# Mutating a minibinder against an interleukin-20-like protein

The starting design was a three-helix, 93-residue minibinder against an interleukin-20-like protein from cartilaginous fish (Chondrichthyes). All structures and outcomes here were computed rather than measured.

Target: MRLLNDATFRSIPAEESCCFLNHLLRFYVENVFKHYTPTSDLIKRKTSSLANSFLSVKRDLRQCHAQRKCNCGEQSRAQIKKIQNAFEMLDQRAATVKAYSEVDILIRWMHGFQRN

Starting binder: MAKKEQKKAIKEIKKLMKELLEALKEVEKGSEDSDFLFDLILLLTMIKMIIAIGMFVSPNGVIKKEFKKLYKMIKELEKEAKELLKKIKKKKK

This is the structural model for those sequences.
Amino acid sequence: MRLLNDATFRSIPAEESCCFLNHLLRFYVENVFKHYTPTSDLIKRKTSSLANSFLSVKRDLRQCHAQRKCNCGEQSRAQIKKIQNAFEMLDQRAATVKAYSEVDILIRWMHGFQRN
Amino acid sequence: MAKKEQKKAIKEIKKLMKELLEALKEVEKGSEDSDFLFDLILLLTMIKMIIAIGMFVSPNGVIKKEFKKLYKMIKELEKEAKELLKKIKKKKK
Repeated sequence: MRLLNDATFRSIPAEESCCFLNHLLRFYVENVFKHYTPTSDLIKRKTSSLANSFLSVKRDLRQCHAQRKCNCGEQSRAQIKKIQNAFEMLDQRAATVKAYSEVDILIRWMHGFQRN
Repeated sequence: MAKKEQKKAIKEIKKLMKELLEALKEVEKGSEDSDFLFDLILLLTMIKMIIAIGMFVSPNGVIKKEFKKLYKMIKELEKEAKELLKKIKKKKK
């Protein structure tokens, strides 16, 4: 079962897509990437070097949400919570690998939003 | 201020991508194993998302163009790493 299925995104009212994507992207940055601990010391160090980039991305997402005056309705909140709950119900390592494997789906959704 | 921080992030990502290309070459030489390569692929995926978010939030201009260029580069690096993982797994069988 996928965390990010296209029927979920299609169910979001167009006026709520901005809020949905912004919150889902922030969820990935704050929770998915945070929970992965590499086994290699080299990779751990390289991941740590992205700390400033993560802080910058989080700030940029908040500013983008505010500047675009994203509309957060009940439908977008419900779907975001459903995804978060599905992620949290899985074993942490399995959930993280699954979320990583679905990054291209999220990127495709971002491209769909930008074209509108 | 946001442009200054985005330029810094772009510079850091470029440096990291060069370092990860070198790490991928070490895997090709046999100096690192498939577990290392798996971790490398996850890190490349994380970087790809950071770049994609940069493209998403940036207005049209120089910064957005820089993120688009990086996005093309990270996709190629990720593809190369994933193909290498397939090769390594086949040879172990």

The binder's second helix carried most of the interface. At one end, its D39 hydrogen-bonded to the target loop containing Y36 and T39. Further along, its M46, M49, I53 and F56 covered a hydrophobic strip that included target L25, F33 and F54. Helix 1 added salt bridges to target K46 and R59, while helix 3 touched target I107.

## F36L, F38R, L42Y, L43V

The predicted interaction of this variant kept about the strength of the starting design. Binder R38 lost the phenylalanine's contact with target V97, and the shorter V43 no longer reached target I43. Binder L36 and Y42 preserved most of their predecessors' packing.

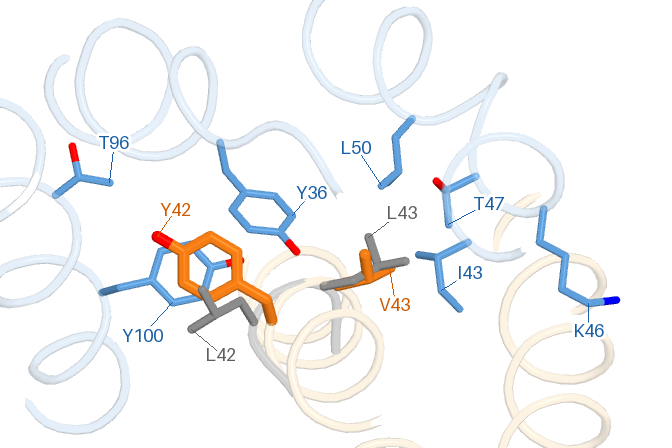
Binder L43V and L42Y near target Y36, T47 and Y100, with old side chains gray, new ones orange and target residues blue. Throughout, dashed lines are the polar contacts of just the one model drawn; some don't hold up in repeat predictions, and the text doesn't count them.

## F36V, L42I, V57N

Relative to the running best, these mutations made the modelled interaction weaker. Binder V36 only grazed target S40 and I43, and polar N57 gave up valine's snug fit against target D60, L61 and C64. Looser packing at both ends of helix 2 may have been responsible.

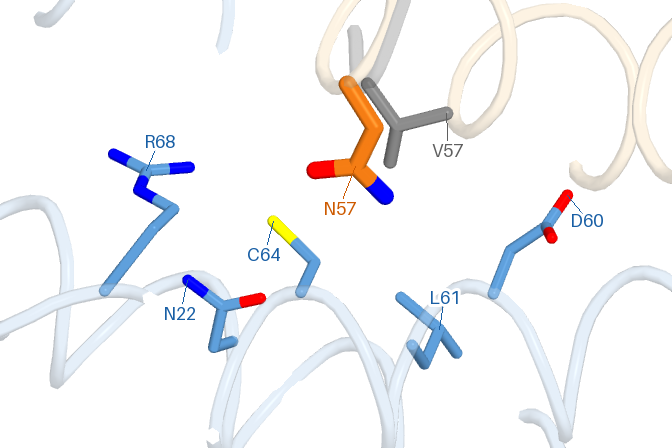
Binder V57N beside target D60, L61 and C64.

## E12N, A23I, M49L

In our computational screen, this trio was predicted to strengthen binding, and it became the running best. Binder I23 reached target L42 and K46, where alanine had made no lasting contact. Binder L49 traded target L25 for Y28 while keeping F33, V103, L106 and I107. Branched leucine may have suited that hydrophobic pocket, though no mutation was tested alone.

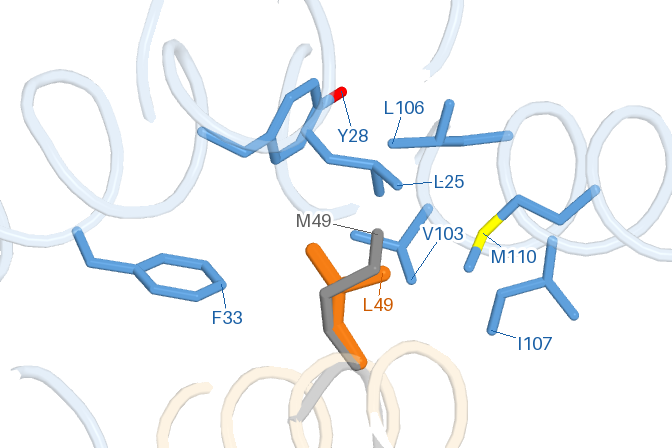
Binder M49L among target L25, Y28, F33 and V103.

## E22K, I23A, F36K, L49M

This variant's predicted interaction lost considerable strength against the running best. The two reversions removed binder position 23's packing and position 49's contacts with target Y28 and I107. Binder K36 merely brushed target S40, where phenylalanine had covered both S40 and I43.

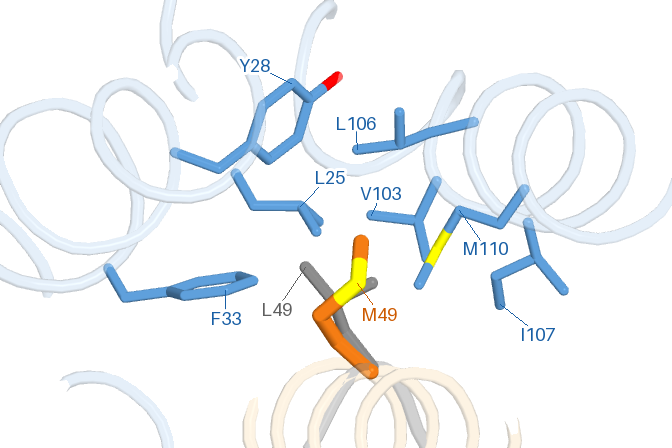
Binder L49M among target L25, Y28 and I107.

## M55I, V57S, K72Q

Compared with the running best, these changes weakened the computed interaction. Binder I55 lost a backbone hydrogen bond to target Q114, and S57 lost valine's packing on target L61 and C64. Like asparagine earlier, serine was probably a poor match for those nonpolar neighbors.

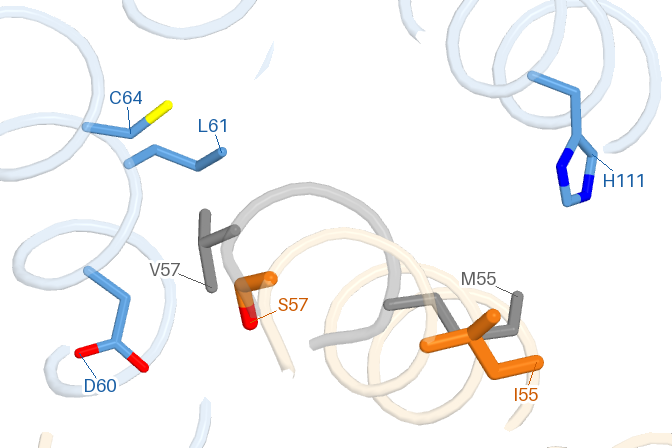
Binder V57S and M55I with target D60, L61, C64 and H111.

## Q6Y, I47V, I53L

This combination was predicted to weaken binding. Binder Y6 hydrogen-bonded to target D60, and L53 exchanged target L61 for F54, K58 and M110. Elsewhere, binder L20 and I23 came away from target K46. These mixed changes offered no clear explanation.

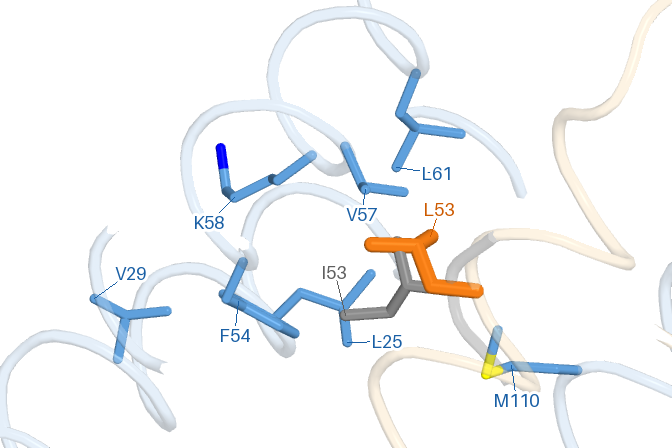
Binder I53L among target L25, F54, V57 and L61.

## F36L, L42T, K48F, I53V

The modelled interaction of this variant fell far below the running best. Binder F48 still touched target I107 but could not replace lysine's salt bridge to target D104, and binder L36 lost contact with target S40. The smaller T42 and V53 on the binder kept the same partners.

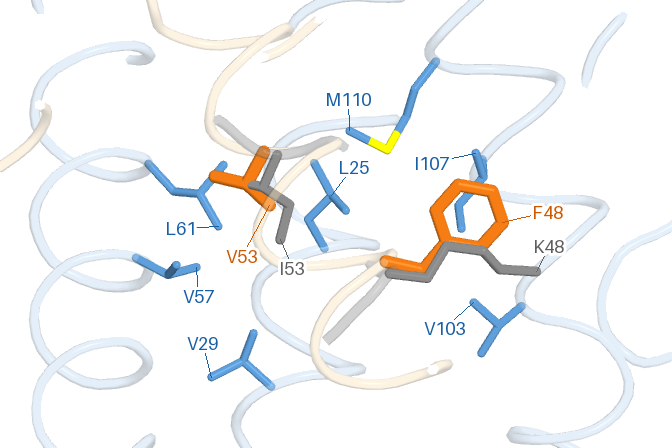
Binder I53V and K48F with target L25, V57, L61 and I107.

## K25E, K48F, L49M, V57S

Relative to the running best, these mutations made the predicted interaction much weaker. The salt bridge to target D104 disappeared again, and binder M49 swapped target I107 for L25. Binder S57 kept valine's neighbors this time, while E25 stayed clear of the target.

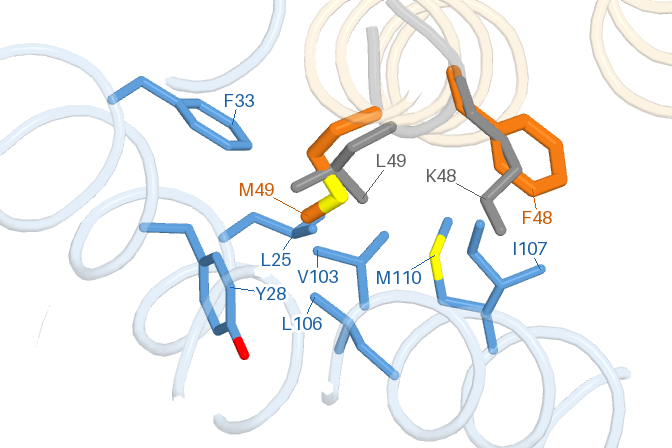
Binder L49M and K48F with target L25, F33 and I107.

## E5N, D39Y, I50L, F56P

The screen predicted weaker binding for this set. Binder Y39 spread further over the target loop, but P56 retained only target Q114, abandoning phenylalanine's packing on L21, L25, M110 and F113. Losing that ring, in exchange for a residue that fits helices poorly, may have outweighed the gain.

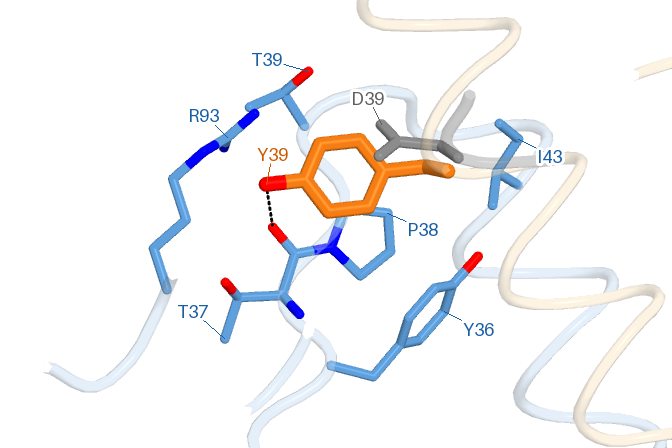
Binder D39Y beside target Y36, T37 and P38.

## L16I, D39E, M46E, F56W

This variant's predicted interaction gained strength over the running best, and all four mutations were carried forward. Binder E39, one carbon longer than aspartate, hydrogen-bonded to target Y36 and T39 and to the backbone of T39 and S40. The larger ring of binder W56 added target L61, although contact with F113 was lost, and binder I16 added target S49.

Binder E46 placed an acidic group against target F33 and F54 and lost methionine's contacts with Y36 and Y100. That chemistry looked unfavorable, so its companions may have carried it.

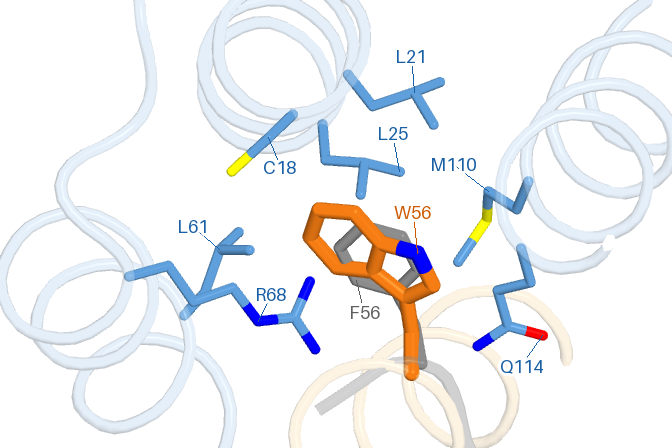
Binder F56W among target L21, L25, L61 and M110.

## I23A, E39D, T45A, E46I

Against the running best, these changes made the computed interaction far weaker. Binder D39 lost the hydrogen bonds to target T39 and S40, pairing with target R93 instead. The two alanines hardly reached target L42, Y100 and V103. Broader hydrophobic packing by binder I46 apparently could not offset three shortened side chains.

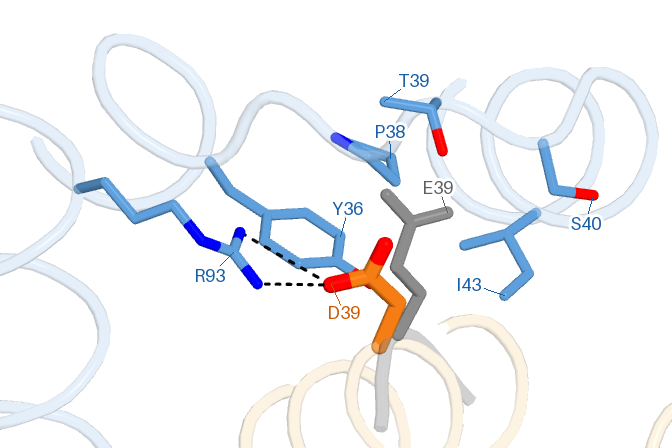
Binder E39D with target Y36, T39, S40 and R93.

## Q6K, E19D, L42I, T45M

These mutations were predicted to weaken binding. Binder K6 and D19 formed salt bridges with target D60 and K46, respectively. However, binder M45 lost threonine's contact with target Y100, and binder A9, N12 and I13 all let go of target S53, suggesting that helix 1 sat less well.

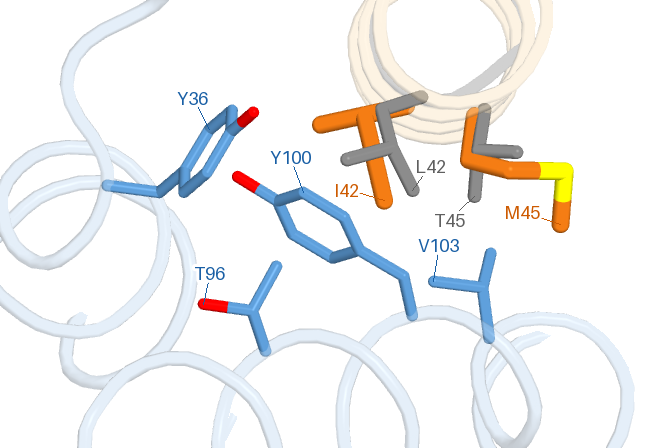
Binder L42I and T45M near target Y36, Y100 and V103.

## Q6R, N12T, I23L, F36D

The modelled interaction of this variant lost strength against the running best. Binder R6 and T12 gave up hydrogen bonds to target D60, S49 and S53. Binder D36 gained one to target S40 but shed the ring's packing on target L42 and I43, probably a poor trade beside nonpolar residues.

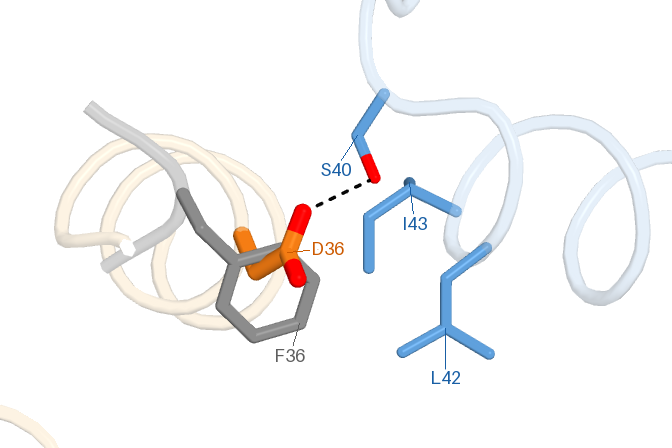
Binder F36D beside target S40, L42 and I43.

## K48F, I53V, G54A, W56F

Together these left the predicted interaction neither clearly stronger nor weaker, so the running best stayed. Binder F56 lost tryptophan's contacts with target L61, R68 and Q114, while binder A54 settled against target V57, perhaps compensating. The salt bridge to target D104 vanished here too, so its absence alone seemed unlikely to explain the earlier large drops with K48F.

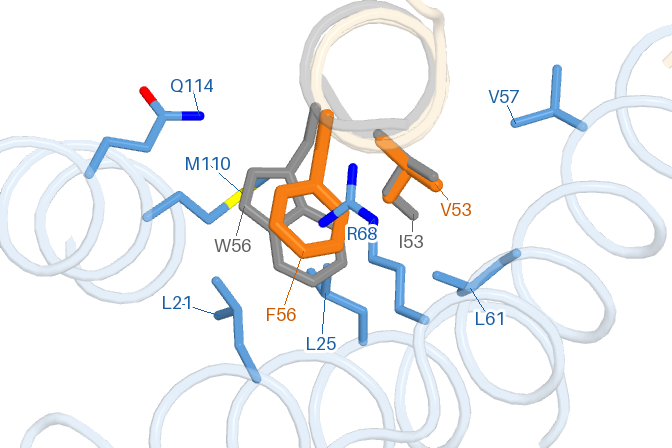
Binder W56F and I53V with target L21, L25, V57 and L61.

## F38W, E39F, E46W, K64L

In the screen, this set was predicted to weaken binding sharply. Binder F39 lacked glutamate's carboxylate and its hydrogen bonds to the target loop, and binder W38 lost target V97. Binder W46 made extensive aromatic contacts, but its bulk may have helped push binder L40 and L43 off target I43.

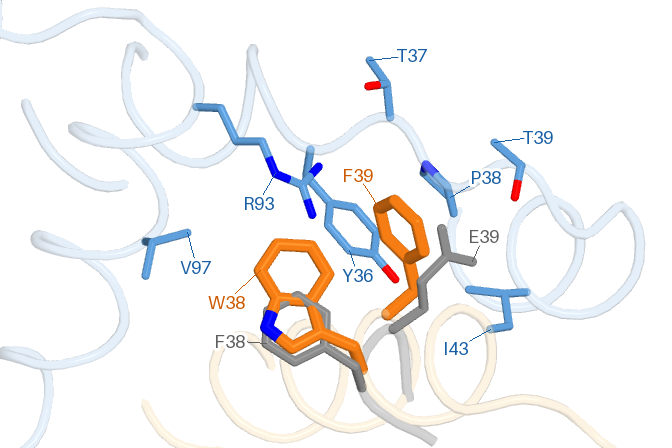
Binder E39F and F38W with target Y36, P38, T39 and V97.

## I23K, E39D, I47M, I53T

This variant's computed interaction was weaker than that of the running best. Binder D39 kept the loop hydrogen bonds this time, so aspartate could reach them too. The likelier cost was hydrophobic: polar binder T53 lost target L25 and L61, and binder M47 lost target F54.

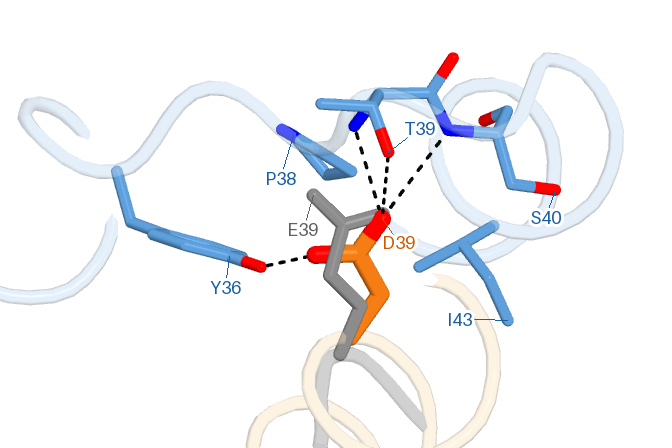
Binder E39D beside target Y36, T39 and S40.

## L42F, L49R, F67L, Y71F

Relative to the running best, these mutations made the predicted interaction much weaker. Binder R49 brought a charge to a hydrophobic pocket and lost target F33, V103 and I107, a plausible main cause. Binder L67 also lost target V57, while binder F42 added target V97.

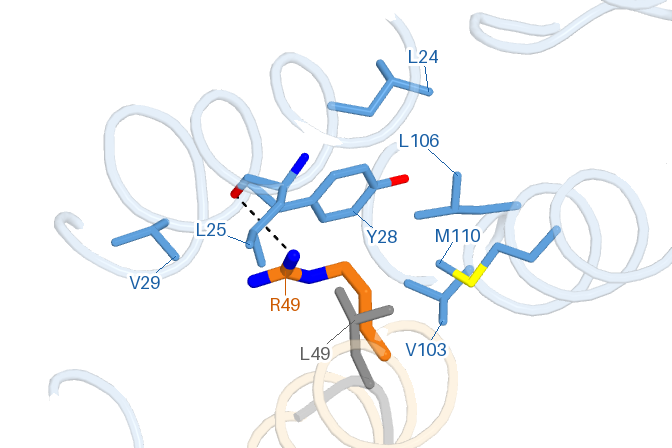
Binder L49R among target Y28, V103 and L106.

## The final design

The best design carried E12N, L16I, A23I, D39E, M46E, M49L and F56W. It was predicted to bind far better than the start, with a confidently modelled interface.

Final binder: MAKKEQKKAIKNIKKIMKELLEILKEVEKGSEDSDFLFELILLLTEIKLIIAIGMWVSPNGVIKKEFKKLYKMIKELEKEAKELLKKIKKKKK

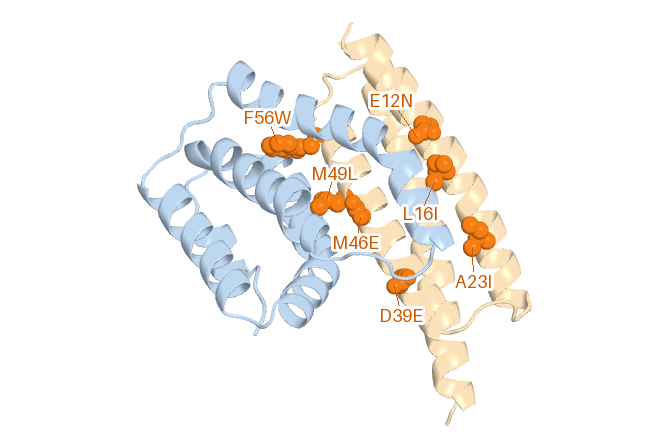
The final complex, with the target pale blue, the binder pale orange and side chains that differ from the start as orange spheres.

## What this target wants from a binder

Because mutations always came in groups, preferences at single positions remain inferences. The predictions favored a largely hydrophobic face on binder helix 2: leucine at 49 for the target pocket around F33 and V103, isoleucine or valine at 53 for target L25 and L61, an aromatic ring at 56 for target L21 and M110, and valine at 57 beside target C64.

Toward the helix's other end, they favored phenylalanine or leucine at binder position 36, glutamate at 39 to hydrogen-bond with the target loop, and threonine at 45 against target Y100. On helix 1, they favored I23 against target L42 and N12 bonding to target S53.

The changes to avoid, judging by variants predicted to bind worse, were methionine or arginine at binder position 49, polar residues at 36, 53 or 57, aromatics at 39, proline at 56, and alanine at 23 or 45.